The surface the binder covers on ribosome maturation factor RimM, from Tepidimonas alkaliphilus, is built mostly of strands and loops, with a few short helical segments. Aromatic and aliphatic side chains lie among charged ones of both signs.

The target sequence is: MLPADAVAVGWVRDAWGVRGWIRVQGVAQGGDALAHAKRWYLAPPDQGPLARAFQAFQAPVEVSVRQVRRHAAAWVACLDGITDRTQAQQLRGAVVHVARADFPPLQDPNEYYWVDLIGLQVVNRQGLALGVVRELLSTGPHAVLCLEDAASAPPRQRLIPFVGAYIDRVDLAAKRITVDWQPDYDD

The starting design, a 64-residue minibinder, is: EEIELDEEELEEVIMFLYILMTSRGYKAEEIKEYLKKLNDSELVELLKKLEKSHPDFRIKISPK

Backbone model:
Amino acid sequence: MLPADAVAVGWVRDAWGVRGWIRVQGVAQGGDALAHAKRWYLAPPDQGPLARAFQAFQAPVEVSVRQVRRHAAAWVACLDGITDRTQAQQLRGAVVHVARADFPPLQDPNEYYWVDLIGLQVVNRQGLALGVVRELLSTGPHAVLCLEDAASAPPRQRLIPFVGAYIDRVDLAAKRITVDWQPDYDD
Amino acid sequence: EEIELDEEELEEVIMFLYILMTSRGYKAEEIKEYLKKLNDSELVELLKKLEKSHPDFRIKISPK
Repeated sequence: MLPADAVAVGWVRDAWGVRGWIRVQGVAQGGDALAHAKRWYLAPPDQGPLARAFQAFQAPVEVSVRQVRRHAAAWVACLDGITDRTQAQQLRGAVVHVARADFPPLQDPNEYYWVDLIGLQVVNRQGLALGVVRELLSTGPHAVLCLEDAASAPPRQRLIPFVGAYIDRVDLAAKRITVDWQPDYDD
Repeated sequence: EEIELDEEELEEVIMFLYILMTSRGYKAEEIKEYLKKLNDSELVELLKKLEKSHPDFRIKISPK
């Protein structure tokens, strides 16, 4: 069973070599987590031709990672219990997850994992709800929070630059971002 | 302007989209329903859109 904080970070492309190593394609959000974590969770793929052919397991499995190395545009990994090419081939299509708790710690107090920001409530200094972070955009020198305010009629989208001028506090424990944003400018 | 993907390319695009969309909080069933309606060109355009938004896991508050 996947942990509640599992984050999908890549998938198994194929076997690599004859000693049970696998080649894993990471997504951009997942590379550091793949290399850092000592434990992955492999889930069956749930769509496409890979899903129909996948038979190694029917529910997610936890695996210990013995080694992981960057290799070209992907990763190669050695997992406990996977020791020959036949075993490795059976994993093709498995979706690799890492628990959020196992992500590398961030040193900079102003730096956040984007996966932590999605779903946060955004309020202004007066407590007015401005929406929930649905997306993060990088369209220039800085990121932009893309909020969805589903409570508005009609529902509306807001874009708030992720810069110190607007962002007062990111409170991950409270699942809230406080911003300096004037409702009059929205209207 | 029309894009056709071979079978391997289509697998890769769909796997990327699935992972990027689950990382954004979409449920697997929502993703299946959304992607099955798209042709190859639309899948590639969606992938390009999602890749442009912070391909790294990390984001920093800019000073300005």

All structures and binding effects here come from computation, not experiment. Each trial alters the incumbent, the best design so far. At first that is the starting design, which cannot be placed on the target with confidence.

Judged against the incumbent, tyrosine 26 to isoleucine makes essentially no difference to predicted binding. This binder loop position trades an aromatic ring for a branched aliphatic group, but neither version docks convincingly, and the substitution is dropped.

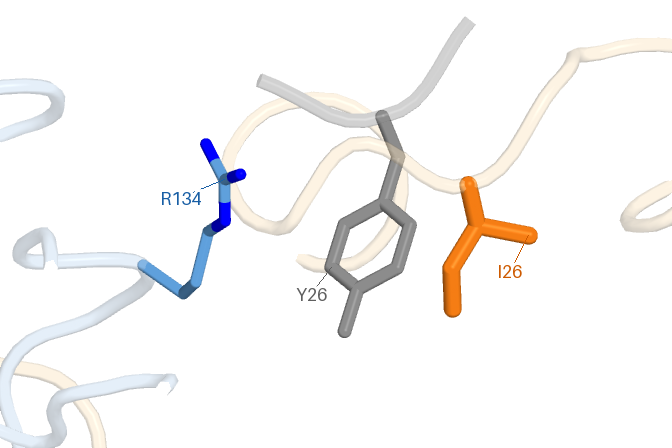
Tyrosine 26 to isoleucine near target Arg134, with the old side chain gray, the new one orange and target residues blue. The close-ups each come from a single predicted structure, whose polar contacts are dashed; the description keeps to bonds found in a majority of the models.

With glutamate 11 to alanine, threonine 22 to glutamate, alanine 28 to phenylalanine and arginine 58 to methionine, the predicted affinity falls. The substitutions span the binder's first two helices and its strand, and without a reliable pose I cannot assign the loss to any of them.

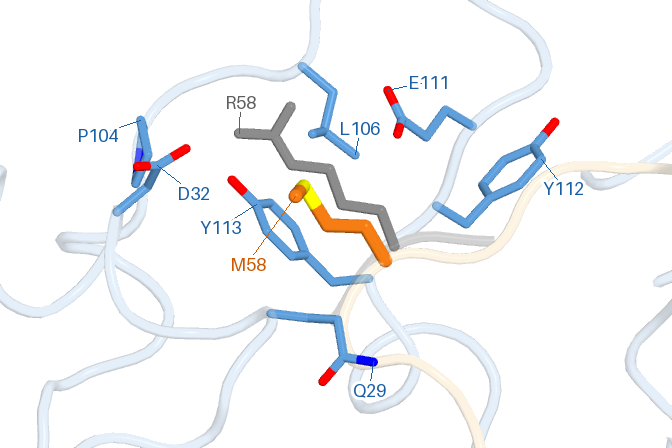
Arginine 58 to methionine, with target Asp32, Leu106, Glu111 and Tyr113.

When arginine 24 to lysine, leucine 50 to tyrosine, phenylalanine 57 to leucine and arginine 58 to lysine are introduced, modelled binding is weakened. The lysines preserve charge, while the binder's third helix gains a ring and the following loop loses one. There are still no trustworthy contacts to explain the result.

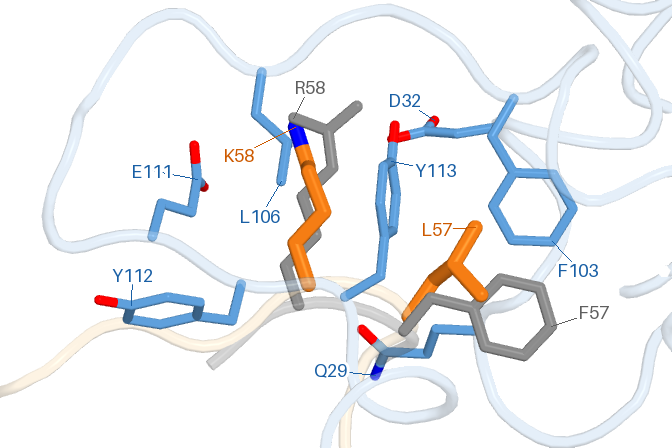
Phenylalanine 57 to leucine and arginine 58 to lysine, with target Gln29, Asp32 and Tyr113.

The binder carrying glutamate 11 to lysine, tyrosine 18 to phenylalanine, aspartate 56 to valine and proline 63 to isoleucine is predicted to underperform the incumbent. Its first helix has a charge reversed and a hydroxyl removed, and two loop positions become greasier. Its placement stays uncertain, as does the cause.

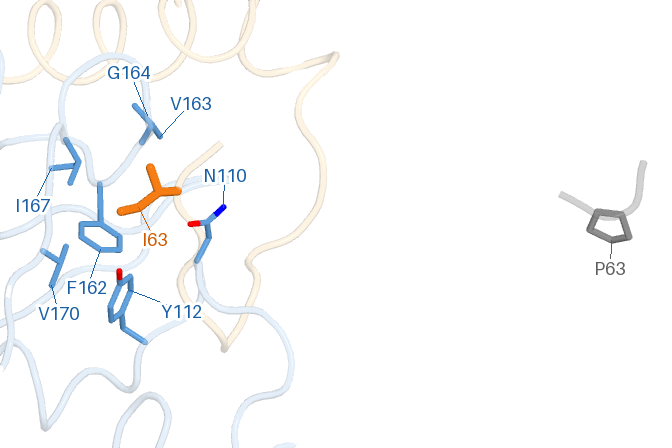
Proline 63 to isoleucine near target Tyr112, Phe162 and Val163, with the old binder laid onto the new pose.

After isoleucine 14 to valine, the computed affinity is about the same. This variant does settle into a pose, with the smaller first-helix side chain against target Gln47, but that brings no clear advantage, so the starting design stays.

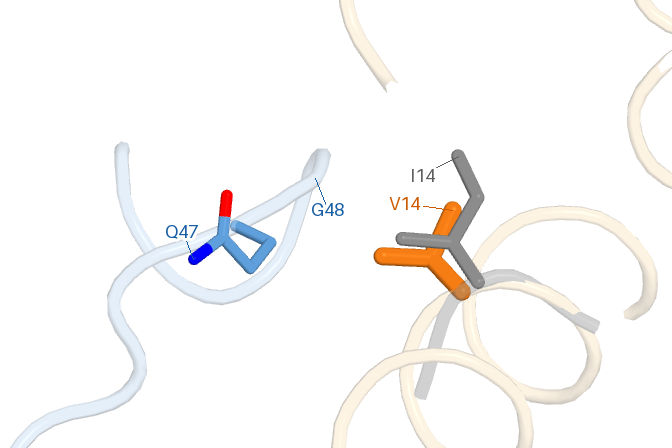
Isoleucine 14 to valine, with target Gln47 and Gly48.

Set against the incumbent, alanine 28 to lysine confers no appreciable change in predicted binding. A positive charge on the binder's second helix does not by itself give a defined interface, and it is not kept.

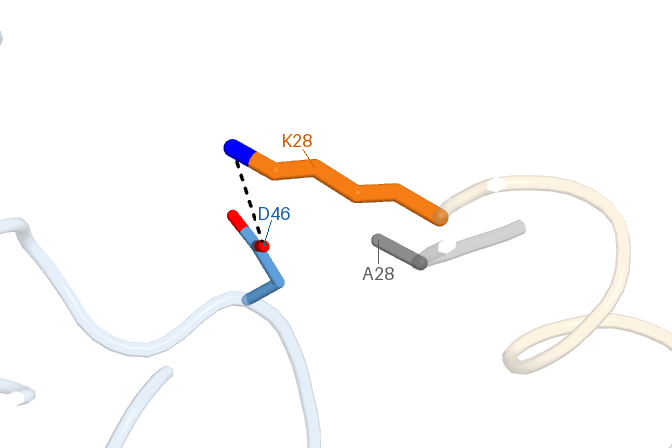
Alanine 28 to lysine, with target Asp46.

With arginine 24 to methionine, phenylalanine 57 to glycine, arginine 58 to lysine and lysine 60 to arginine, the predicted affinity rises sharply. The previously unplaced binder now docks clearly. Its Met24, in the first helix, lies against target Trp114 and makes a backbone hydrogen bond with target Leu136, while its Gly57 bonds to the backbone of Trp114. On the binder's strand, Lys58 forms a salt bridge with target Asp32 and rests on target Leu106, Glu111 and Tyr113. Binder Arg60 pairs with target Asp108 and touches target Asn110.

Glycine may give the loop the freedom to bring the strand alongside the target, though the trial does not separate the substitutions. All four are carried forward in the new incumbent.

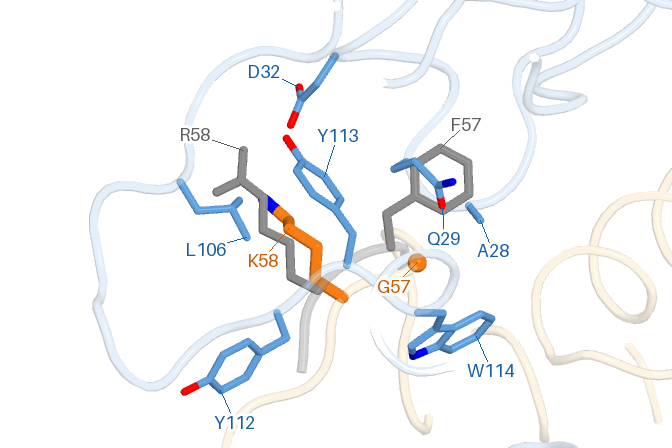
Arginine 58 to lysine and phenylalanine 57 to glycine, with target Asp32, Leu106, Tyr113 and Trp114.

When glutamate 11 to leucine is introduced, modelled binding is greatly weakened. The first-helix glutamate lies against target Pro49 and Leu50, whereas leucine keeps only Leu50, and the distant binder Ser62 loses its hydrogen bond and packing with target His142. Target Arg92 is near the substituted residue, so I suspect the negative charge matters too.

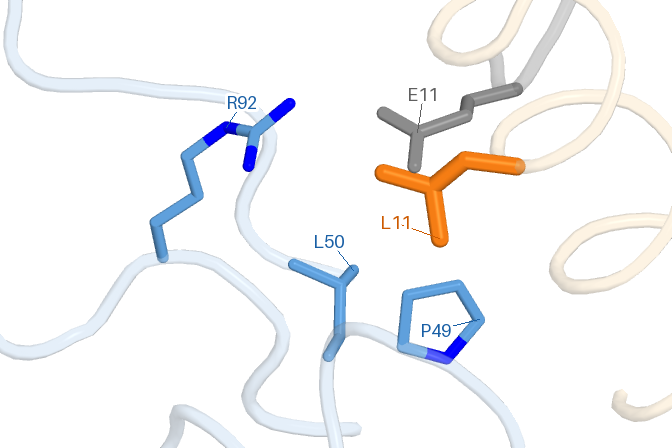
Glutamate 11 to leucine, with target Pro49, Leu50 and Arg92.

A version carrying serine 23 to aspartate, lysine 27 to phenylalanine and lysine 64 to glutamine underperforms the incumbent in predicted binding. Where binder Ser23 only grazes the surface, aspartate hydrogen bonds to target Gln29 and the backbone of target Ala8. The two loop positions make little or no contact before or after. The contacts do not explain the loss, although stripping water from a carboxylate could cost more than those bonds return.

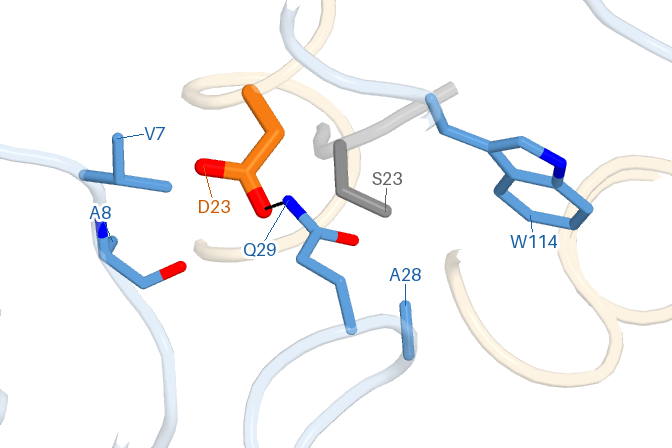
Serine 23 to aspartate, with target Ala8, Gln29 and Trp114.

After isoleucine 19 to tyrosine, glycine 57 to leucine, arginine 60 to isoleucine and lysine 64 to isoleucine, the computed affinity is far lower. The binder no longer docks reliably. In the incumbent, its Ile19 sits on target Ala8, Gly10, Trp11 and Val27, where tyrosine may be too long. Adding bulk at binder Gly57 or removing the salt bridge made by binder Arg60 could equally be responsible.

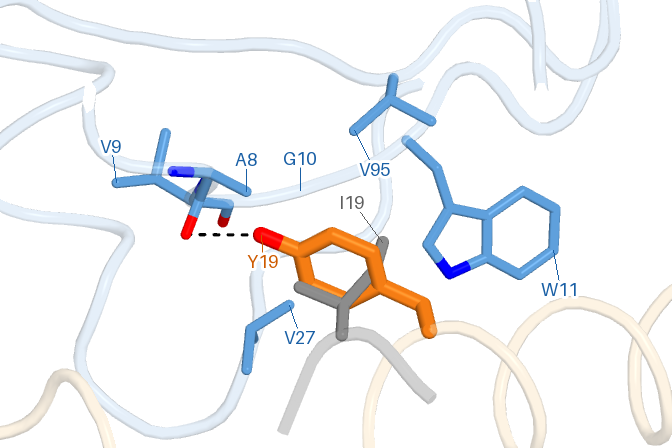
Isoleucine 19 to tyrosine, with target Ala8, Gly10, Trp11 and Val27.

Compared with the incumbent, glycine 25 to methionine confers diminished binding in the prediction. The glycine, just past the binder's first helix, brushes target Ile118, Arg134 and Glu135. Methionine packs properly against Ile118, but binder Arg60 loses touch with target Asn110. Perhaps this turn needs a backbone shape that glycine adopts most easily.

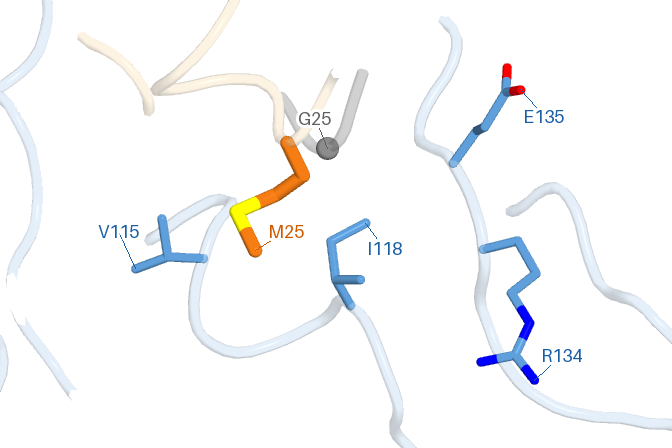
Glycine 25 to methionine, with target Val115, Ile118, Arg134 and Glu135.

With isoleucine 19 to tyrosine, serine 23 to leucine, serine 53 to tyrosine and arginine 60 to histidine, the expected affinity falls steeply. Two lightly engaged helical serines of the binder become bulky, and the defined pose disappears. Both trials that lose the pose put tyrosine at binder position 19 and remove its Arg60, which makes these changes suspects without distinguishing between them.

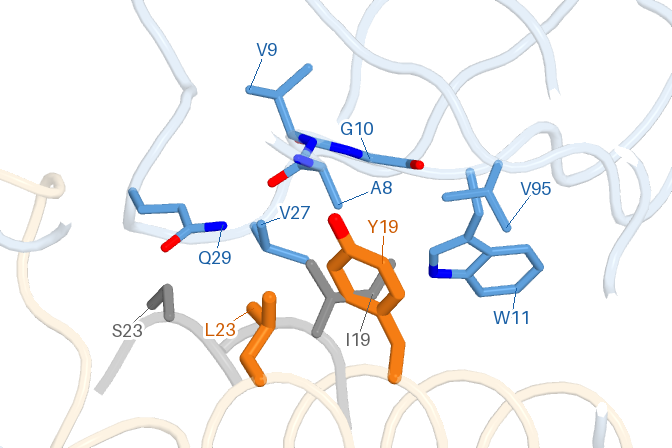
Isoleucine 19 to tyrosine and serine 23 to leucine, with target Trp11, Val27, Gln29 and Val95.

When methionine 24 to leucine, glycine 25 to leucine and lysine 32 to histidine enter the incumbent, predicted binding is weakened. Both leucines reach target Ile118, and the second-helix histidine meets target Gln47 more closely than lysine does. However, binder residue 24, while still on target Trp114, loses its backbone bond to target Leu136, and binder Arg60 again leaves target Asn110. The added packing may come at the expense of backbone geometry.

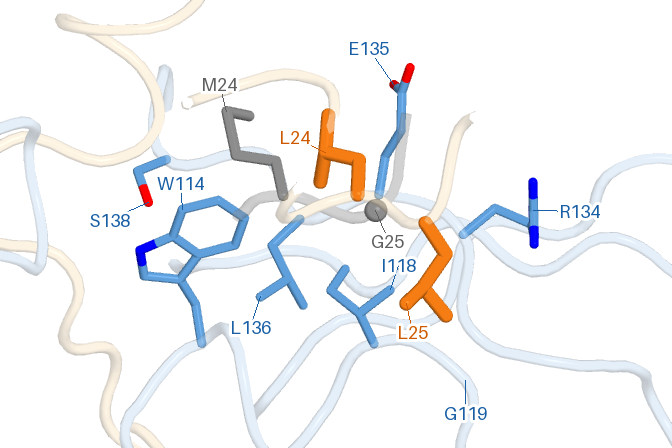
Methionine 24 to leucine and glycine 25 to leucine, with target Trp114, Ile118 and Leu136.

The binder with lysine 58 to arginine alone is predicted to bind less well than the incumbent. Arginine keeps the salt bridge to target Asp32 and the packing on target Leu106, Glu111 and Tyr113, and even adds a bridge to Glu111. The contacts offer no explanation, but this reversion does isolate a preference for lysine on the strand.

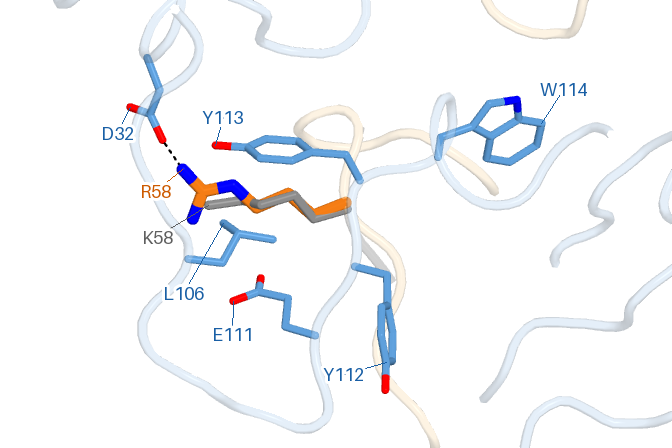
Lysine 58 to arginine, with target Asp32, Leu106, Glu111 and Tyr113.

After serine 23 to glycine, alanine 28 to lysine and histidine 54 to asparagine, the computed affinity is higher. Binder Lys28 forms a salt bridge with target Asp46, where alanine has no lasting contact. Binder Gly23 still only skims the target, and binder Asn54 rests on target Trp114 as histidine does. Along the binder's first helix, Met15 gains target Leu50, Tyr18 gains packing on target Asp46, and the Ile19 backbone bonds to target Gln29. Binder Lys58, meanwhile, loses its bridge to target Asp32.

The lysine substitution is neutral in the starting design, so it may need an already docked binder, or the gain may come from its companions. All three pass into the new incumbent.

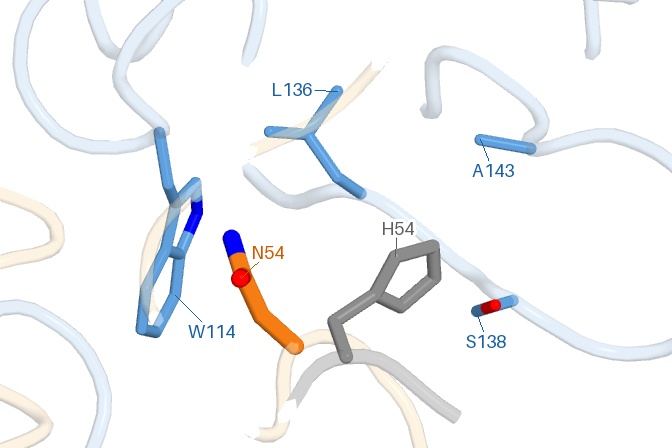
Histidine 54 to asparagine, with target Trp114, Leu136, Ser138 and Ala143.

Judged against that incumbent, tyrosine 18 to glutamate, proline 55 to threonine and isoleucine 59 to valine confer much poorer predicted binding. Binder Tyr18 hydrogen bonds to target Asp46 and lies across it and target Gln47. Glutamate engages only Gln47, plausibly because the aspartate repels it. On the binder's strand, valine keeps the backbone bond to target Tyr112 but trades packing on that residue for target Trp114. Binder residue 55 is peripheral either way, so I suspect the other two, without being able to separate them.

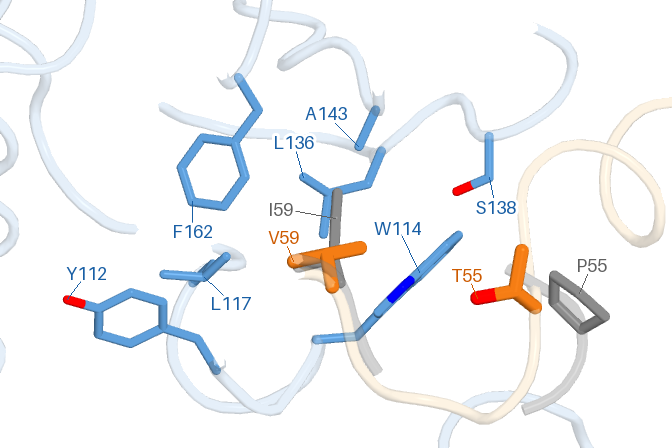
Isoleucine 59 to valine and proline 55 to threonine, with target Tyr112, Trp114, Ser138 and Phe162.

With phenylalanine 16 to arginine, the predicted affinity rises. The first-helix phenylalanine contacts target Gln25 and Val27, whereas arginine lies against target Gln25 and Trp11, possibly benefiting from a cation's attraction to the indole ring. Binder Glu7, Ile14 and Met15 pick up target Pro49, Gln47 and Val95, respectively, while binder Ile19 gives up Trp11 and binder Lys32 loses a hydrogen bond to the backbone of target Asp46. The substitution is kept.

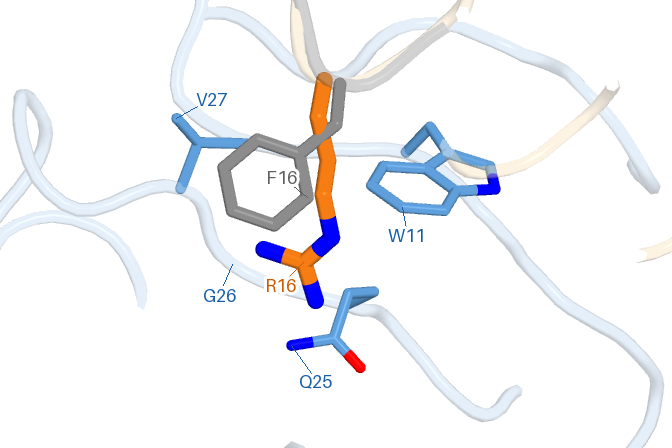
Phenylalanine 16 to arginine, with target Trp11, Gln25, Gly26 and Val27.

This last incumbent is the best design overall, with a confidently modelled interface and far better predicted binding than the start. It carries Arg16, Gly23, Met24, Lys28, Asn54, Gly57, Lys58 and Arg60.

Its sequence is: EEIELDEEELEEVIMRLYILMTGMGYKKEEIKEYLKKLNDSELVELLKKLEKSNPDGKIRISPK

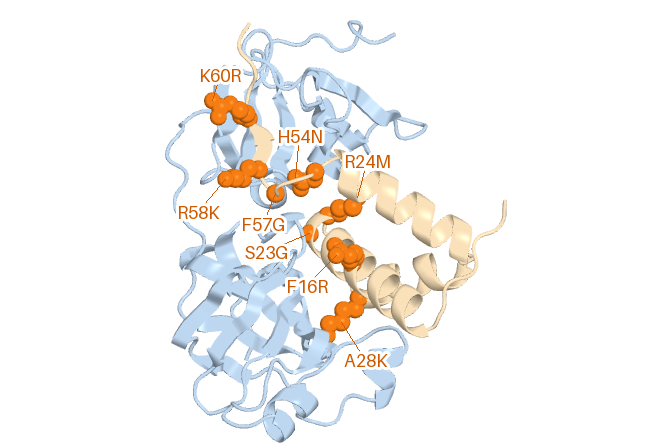
The whole final complex, with the target pale blue, the binder pale orange and side chains that differ from the start as orange spheres.

The predictions favor a binder that holds this target with both a helix and a strand. On the helix, they favor an acid at position 11 beside target Arg92, arginine at 16 against target Trp11, tyrosine at 18 on target Asp46, a branched aliphatic residue at 19 over target Gly10 and Val27, and methionine at 24 on target Trp114. Lysine at 28, on the next helix, complements target Asp46.

Around the strand, the favored binder has glycine at 57, lysine at 58, arginine at 60 facing target Asp108, and isoleucines at 59 and 61 against target Tyr112 and Phe162, with backbone hydrogen bonds securing the segment. Single substitutions support the choices at binder positions 11, 16 and 58, along with glycine at 25, while the rest depend on contacts and grouped changes.

The predictions disfavor removing the acid at binder position 11, adding bulk at 25 and putting arginine at 58. Less certainly, they disfavor an acid at 18, tyrosine at 19, larger side chains at 23 or 57, and losing the positive charge at 60.